Client: The target is an ABC transporter ATPase from Bacteroidota, possibly just one domain of it.

Target sequence: MNDTNSLGPSSRVWIYHSNRPLTKEECTRVSMETAAFARKWTAHNQQLMAWGGVVEDRFVVLMVDESRTGASGCSIDSSVHFIQSLEQKFGLELFNRLLLSYRHGDGLQTIPMSELQHELQEGKLTMDTMVANTLVSTKKEFDTGFFAPLKDTWVANMV

Starting binder: DREEEIRRLEEELINALANAAYAEYWVRQYERSGDDDSDLVKAFRAEYRENKRRVRELRRELRALRRR

The predicted pose of the binder on its target:
């Protein structure tokens, strides 16, 4: 149920970056709601092969294996409305795309994208720093490159 | 003072590039599902175009400031 092993590598992935870390209680509650949404998620009145959960106390993730039924535009609209409901319920921002999270020590640091060049100049980040790529779109990309060296992500085009 | 303006424009350029990448991602998400007419797709396309226009403007301004 909370395991993605049954989903194929071409499964579609959507990642929503929280503006702040979630508490342990929030991770549990948001994960439960996201999994419940995934179990009821449909396209053309057919249930999608879907998964939903929280990753790294910071990201809400949805996946759909399209081997049987693919997500429709209405399916995507439903998931956007669901994510908006999480924002309201938990006081989160999940659609802010001007954030960059990177690994620092045993945790994550999050900065506004506009600060990227300054942080590089000060040496707080390097081109080898592991950053979250929230624009990955398949389970294969998520499993192998959700965190990747800055130089290997679309973020490198910003420098 | 000129350096401060250049830094401000560079920050705006990064934000415009990020917003364009995000908008392009969501346009492709809807297109993959065969949807090119919903209000959300149209909004992301408009956002993409606006941010790409802003990128061109900011690059032009930065070139002018750096030549002075």

Consultant: Every structure and outcome here is a computed prediction, not a lab result.

Client: Does the p.Glu11Lys variant bind more tightly or more loosely than the starting binder?

Consultant: More tightly, by prediction, so it becomes the parent, the design to beat. In the binder's first helix, Lys11 keeps the glutamate's packing on target Ser114 and adds a salt bridge to target Glu115. Replacing a negative charge near that acid with a positive one plausibly helps.

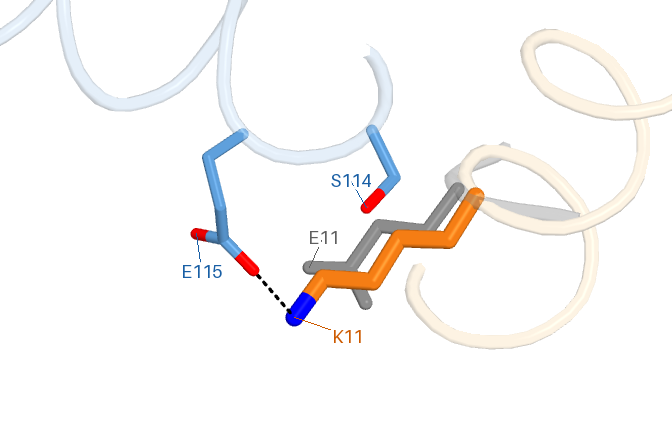
The p.Glu11Lys mutation beside target Ser114 and Glu115, with the old side chain gray, the new one orange and target residues blue. Dashes in these pictures mark polar contacts in a single prediction; only those that persist from model to model count as bonds in the text.

Client: Would a variant with p.Asn19Gln, p.Gln29Ala and p.Ser33Lys lose grip?

Consultant: Yes, its predicted grip loosens sharply, leaving no reliable bound structure. In the parent, Asn19 hydrogen-bonds to target Arg97, Gln29 to target Arg12 and Trp14, and Ser33 to Arg12 and the target's Ala71 backbone. Alanine cannot make side-chain hydrogen bonds and lysine may repel Arg12, but the effects cannot be separated.

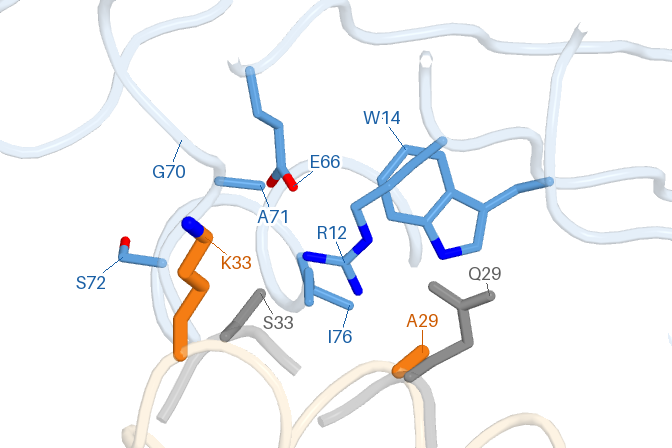
The p.Ser33Lys and p.Gln29Ala mutations near target Arg12, Trp14 and Ala71.

Client: Is it correct that p.Lys11Gln with p.Ser33Asp and p.Glu47Gln outperforms the parent?

Consultant: Incorrect; it is predicted to underperform badly, with no dependable placement on the target. Neutral glutamines give up two salt bridges, from Lys11 to target Glu115 and from second-helix Glu47 to target Arg97. Aspartate might complement target Arg12, yet may fit poorly against the backbone that Ser33 binds.

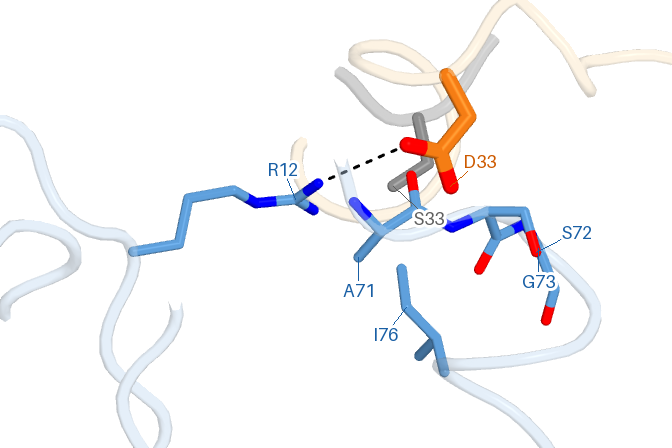
The p.Ser33Asp mutation near target Arg12, Ala71 and Ser72.

Client: Is binding impaired by p.Trp26His?

Consultant: No, predicted binding is preserved, though a tie leaves the parent in place. Trp26 rests on target Trp14 and Tyr16, whereas the smaller histidine only grazes Tyr16. Binder Gln29 also loses its bond to Trp14. New hydrogen bonds may compensate: binder Tyr25 and Gln29 reach the target backbone at Val136 and Val13, and binder Ser38 reaches target Asp77.

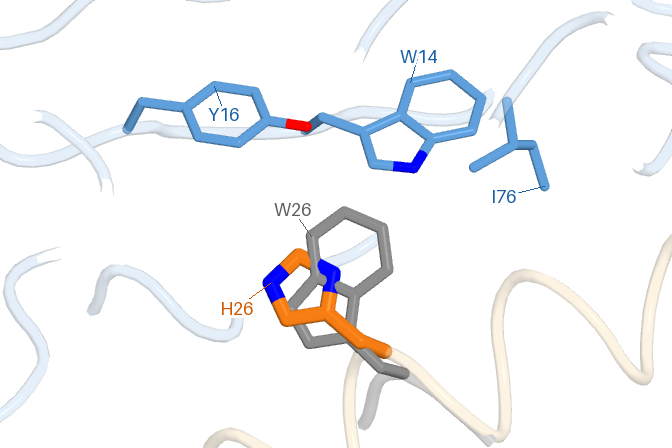
The p.Trp26His mutation near target Trp14 and Tyr16.

Client: Is the variant with p.Tyr30Lys, p.Arg32Asp and p.Glu47Gln better, worse or the same?

Consultant: Much worse in the prediction, which finds no convincing complex. The parent's Tyr30 lies against Gly73 and Ile76 on a target helix and hydrogen-bonds to its Asp77. Lysine lacks that flat ring. Meanwhile, Asp32 puts an acid where arginine paired with target Glu66, and Gln47 forfeits the salt bridge to target Arg97. Any of these could contribute.

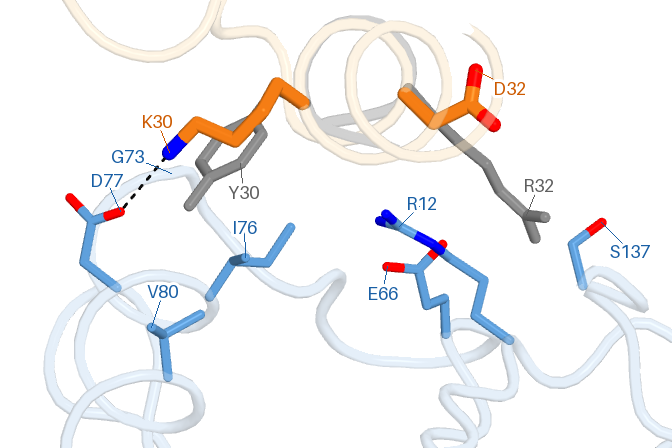
The p.Tyr30Lys and p.Arg32Asp mutations near target Glu66, Ile76 and Asp77.

Client: If the parent acquires p.Tyr22Trp, p.Ala23Phe and p.Asp35Ala, which way does binding move?

Consultant: Upward, the prediction says, and this becomes the new parent. Trp22 packs on target Arg97 as tyrosine did, and Phe23 joins it where alanine had no lasting contact. Aromatic faces suit arginine's flat, charged end, perhaps outweighing the loss of binder Glu47's salt bridge to it. Binder loop position 35 only brushes target Gly73, before and after. No single mutation can take the credit.

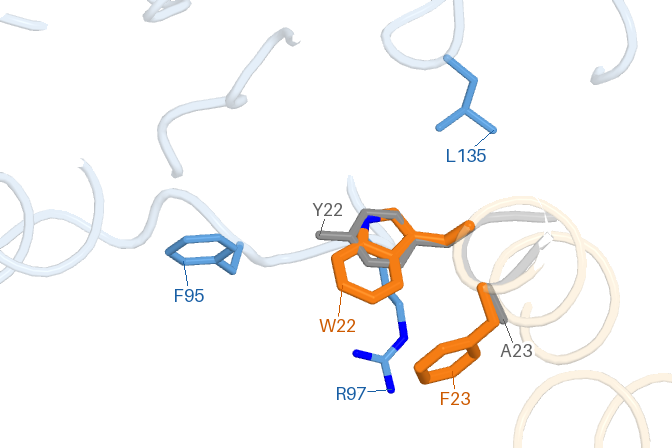
The p.Tyr22Trp and p.Ala23Phe mutations around target Arg97.

Client: Does p.Tyr30His bind more tightly or more loosely than this parent?

Consultant: Far more loosely, as modelled. Histidine still touches target Ile76 and hydrogen-bonds to target Asp77, but no longer covers target Gly73. Glycine leaves a helix surface open for a ring to lie against, so tyrosine's fit probably matters beyond its hydrogen bond. Binder Trp26 gains contact with Ile76 without rescuing the variant.

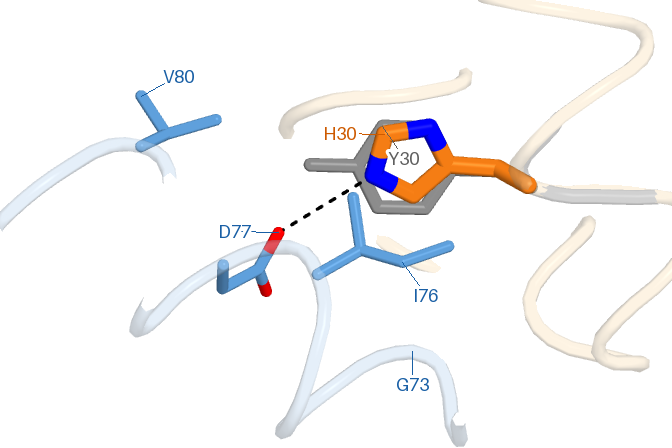
The p.Tyr30His mutation near target Gly73, Ile76 and Asp77.

Client: Would the binder lose grip with p.Ala18Asn?

Consultant: Yes, a great deal of its predicted grip. Ala18 sits against target Trp154. Asparagine keeps that contact and adds target Leu98, but binder Asn15 loses Leu98, and binder Lys11 loses target Ser114 and Glu115. A larger, polar group in this hydrophobic spot probably nudges the helix away.

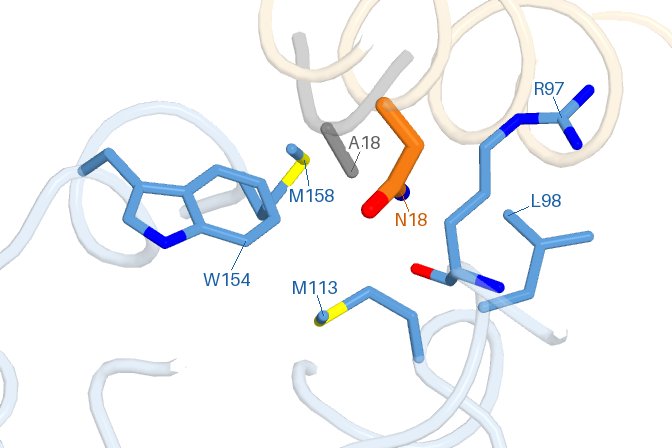
The p.Ala18Asn mutation near target Leu98 and Trp154.

Client: Is it correct that p.Asn19Glu outperforms the parent?

Consultant: No, predicted performance is on par, and the parent stays. Binder position 19 trades a hydrogen bond to target Arg97 for a salt bridge and adds packing on target Leu98. The cost of drawing a charge out of water may cancel those gains.

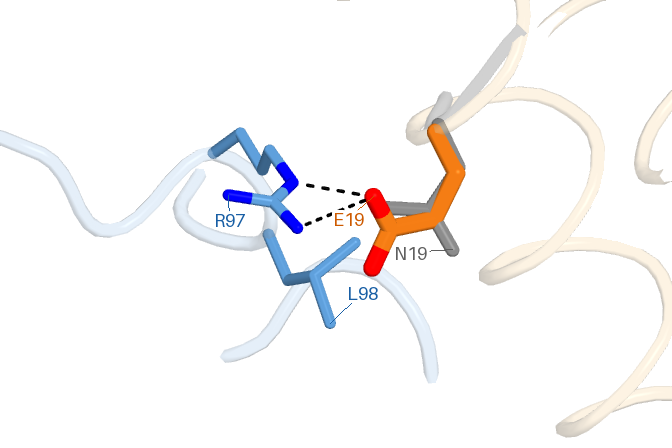
The p.Asn19Glu mutation beside target Arg97 and Leu98.

Client: Do p.Ala21Pro, p.Gln29Glu and p.Leu40Ala together impair binding?

Consultant: No, computed binding holds level, so the parent stands. Pro21 keeps alanine's contact with target Trp154 and adds target Leu135, although proline can strain a helix. Glu29 still hydrogen-bonds to target Trp14 and now forms a salt bridge with target Arg12. Binder position 40 hardly reaches target Asp77 either way. Gains elsewhere for binder Tyr25 may balance losses for binder Ile14, Trp26 and Arg32.

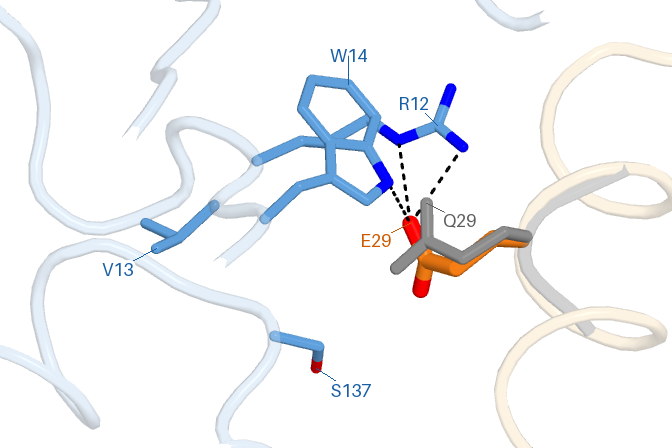
The p.Gln29Glu mutation near target Arg12 and Trp14.

Client: Is p.Asn15Ile with p.Leu17Phe and p.Gln29Tyr better, worse or the same?

Consultant: Predicted to be far worse, with no trustworthy binding arrangement. The parent's Asn15 and Leu17 touch target Leu98 and Met158, respectively, so hydrophobic replacements look reasonable, but their shapes may not fit. Tyrosine could also be too bulky for Gln29's bonds to target Arg12 and Trp14. The cause remains unresolved.

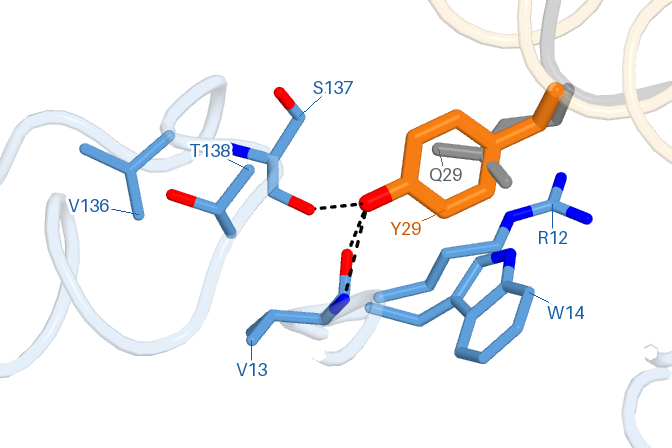
The p.Gln29Tyr mutation near target Arg12, Val13 and Trp14.

Client: Which way would p.Ile14Val move binding?

Consultant: Probably nowhere; the prediction stays flat and the parent keeps Ile14. One carbon shorter, valine loses target Gln117 but still packs on target Met113, Ser114 and Met158. Covering the methionines may be what counts.

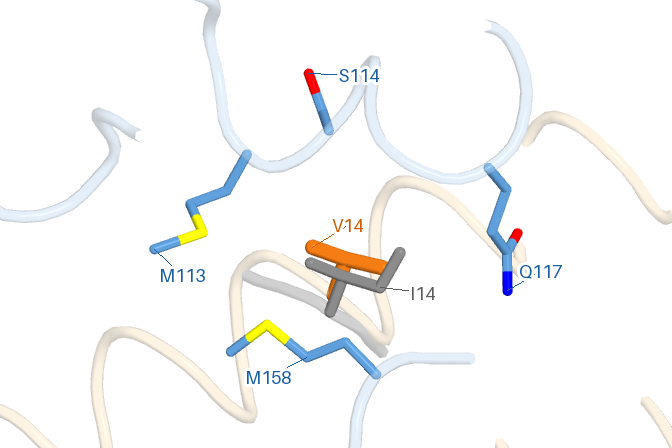
The p.Ile14Val mutation among target Met113, Ser114, Gln117 and Met158.

Client: With p.Phe23Tyr, p.Tyr30Met and p.Ser33Thr, is binding tighter or looser?

Consultant: Much looser by prediction, and the binder finds no credible position. Tyr23 adds a hydroxyl to the ring that meets target Arg97, Met30 removes the ring and hydroxyl serving target Gly73 and Asp77, and Thr33 adds a methyl near the target's Ala71 backbone. The histidine result makes position 30 a suspect, though it is not isolated here.

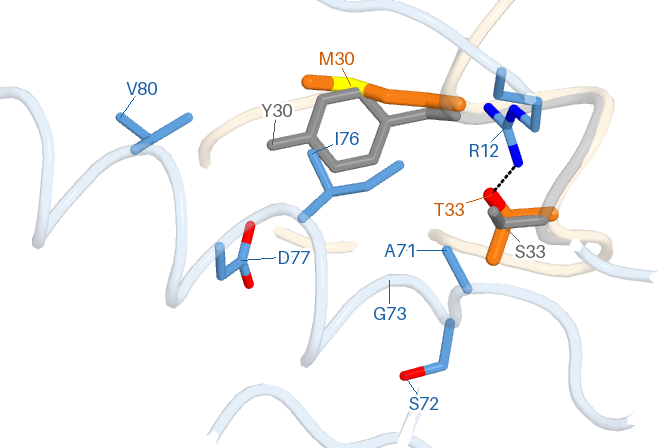
The p.Ser33Thr and p.Tyr30Met mutations near target Ala71, Gly73 and Asp77.

Client: Would p.Ile14Val, p.Phe23Met and p.Trp26Ser together cost grip?

Consultant: Yes, the predicted loss is large. Val14 was tolerated alone, which points toward the other two. Met23 still touches target Arg97, but without an aromatic face. Ser26 abandons tryptophan's packing on target Trp14, Tyr16 and Val80. Histidine sufficed there in the earlier parent, so serine may simply be too small.

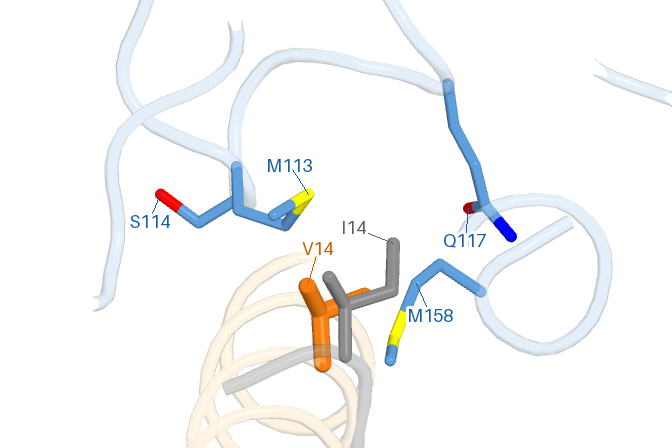
The p.Ile14Val mutation near target Met113 and Met158.

Client: Is it correct that p.Glu10Lys with p.Ser33Arg and p.Leu40Ile outperforms the parent?

Consultant: Incorrect; its predicted binding falls far short. Lys10 loses glutamate's contact with target Gln117. Arg33 only skims target Ala71, giving up serine's hydrogen bonds, and may repel target Arg12. Ile40, like leucine, scarcely meets target Asp77. Binder Lys11 and Asn15 also lose their partners, suggesting that the helix shifts.

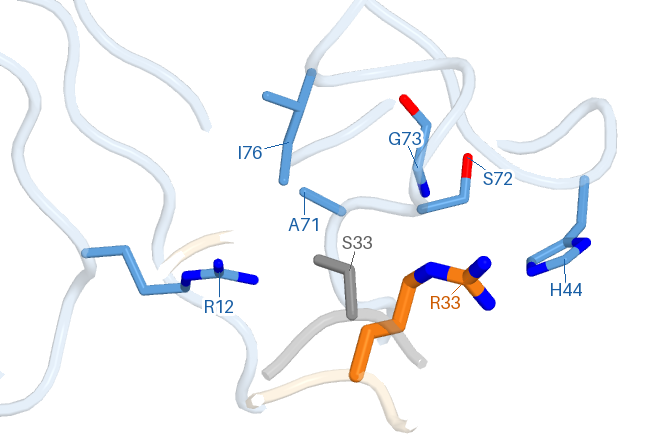
The p.Ser33Arg mutation near target Arg12, Ala71 and Ser72.

Client: Is binding impaired by p.Glu10Arg, p.Tyr30Arg and p.Arg32Phe?

Consultant: Yes, severely, according to the prediction. Arg30 looks well connected, packing on target Ile76, hydrogen-bonding to the target's Gly73 backbone and forming a salt bridge with target Asp77. However, Phe32 keeps only the packing on target Arg12, losing the bridge to target Glu66, and Arg10 has little contact with target Gln117. Binder Lys11 and Asn15 disengage again. Good local contacts need not rescue a whole interface.

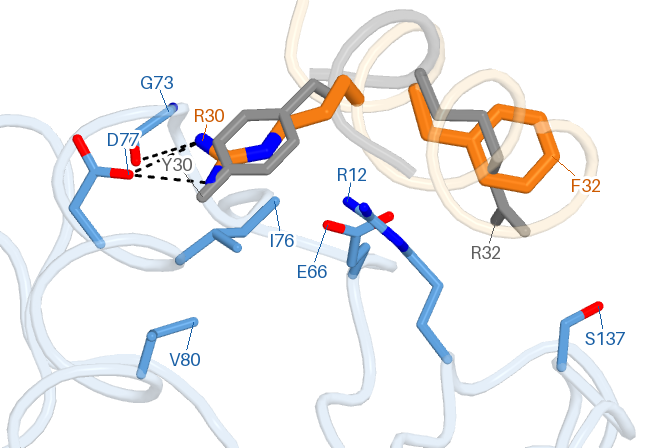
The p.Tyr30Arg and p.Arg32Phe mutations near target Arg12, Glu66 and Asp77.

Client: Is p.Lys11Arg better, worse or the same?

Consultant: About the same in the prediction, so Lys11 stays. Arginine packs on target Ser114 but makes no salt bridge with target Glu115. That suggests lysine's earlier benefit comes from having a positive rather than negative charge nearby, more than from the bridge itself.

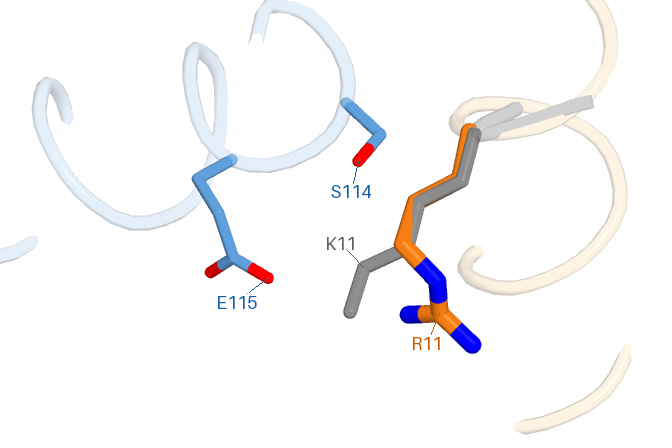
The p.Lys11Arg mutation beside target Ser114 and Glu115.

Client: Where would binding go with p.Leu17Met?

Consultant: It is expected to stay flat, leaving the parent unchanged. Methionine keeps leucine's packing on target Met158 and also reaches target Asn157. Either hydrophobic side chain seems adequate.

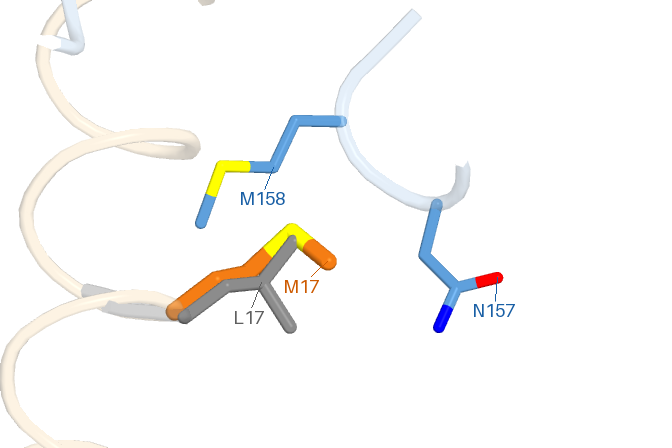
The p.Leu17Met mutation beside target Asn157 and Met158.

Client: Does a variant with p.Phe23Gln, p.Gln29Val and p.Ser33Glu bind more tightly or more loosely?

Consultant: Far more loosely, the prediction indicates, with no well-defined complex. Gln23 removes a ring from target Arg97, Val29 cannot make glutamine's side-chain bonds to target Arg12 and Trp14, and Glu33 may be too long for serine's place beside target Ala71. Their shares of the loss are unknown.

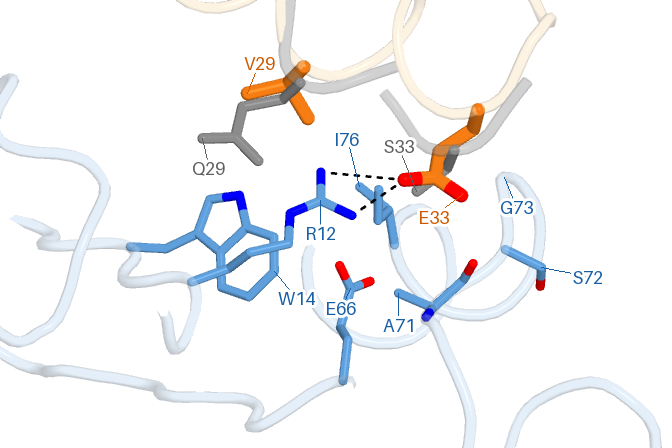
The p.Ser33Glu and p.Gln29Val mutations near target Arg12, Trp14 and Ala71.

Client: Which design is best overall?

Consultant: The one carrying p.Glu11Lys, p.Tyr22Trp, p.Ala23Phe and p.Asp35Ala. It has a confidently modelled interface and is predicted to bind far better than the starting binder.

Its sequence: DREEEIRRLEKELINALANAAWFEYWVRQYERSGADDSDLVKAFRAEYRENKRRVRELRRELRALRRR

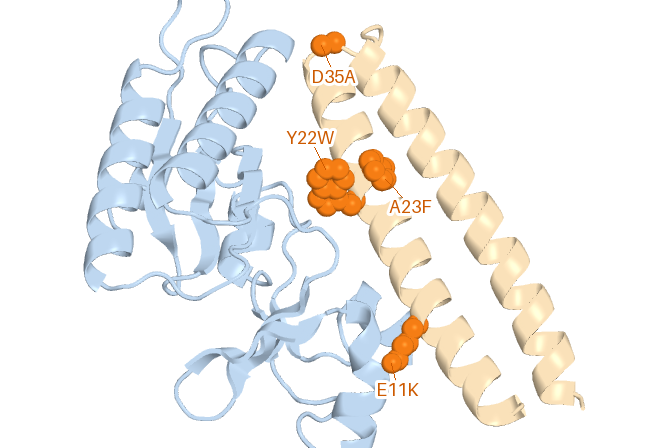
The final complex, with the target pale blue, the binder pale orange and side chains that differ from the start as orange spheres.

Client: What does this target want from a binder?

Consultant: The predictions favor an interface carried by the binder's first helix. They prefer lysine or arginine at 11 near target Glu115, hydrophobic side chains at 14 and 17 against target Met158, and small alanine at 18 against target Trp154. Around target Arg97, they favor aromatics at 22 and 23, tested together, with asparagine or glutamate at 19.

Further along, they favor tryptophan or possibly histidine at 26, glutamine or possibly glutamate at 29 for target Arg12 and Trp14, and tyrosine at 30 over target Gly73, Ile76 and Asp77.

The clearest things to avoid are asparagine at 18 and histidine at 30, each predicted to be very costly alone. Keeping Ser33 and avoiding positive charge at 10 also look prudent, although that evidence comes only from combined mutations.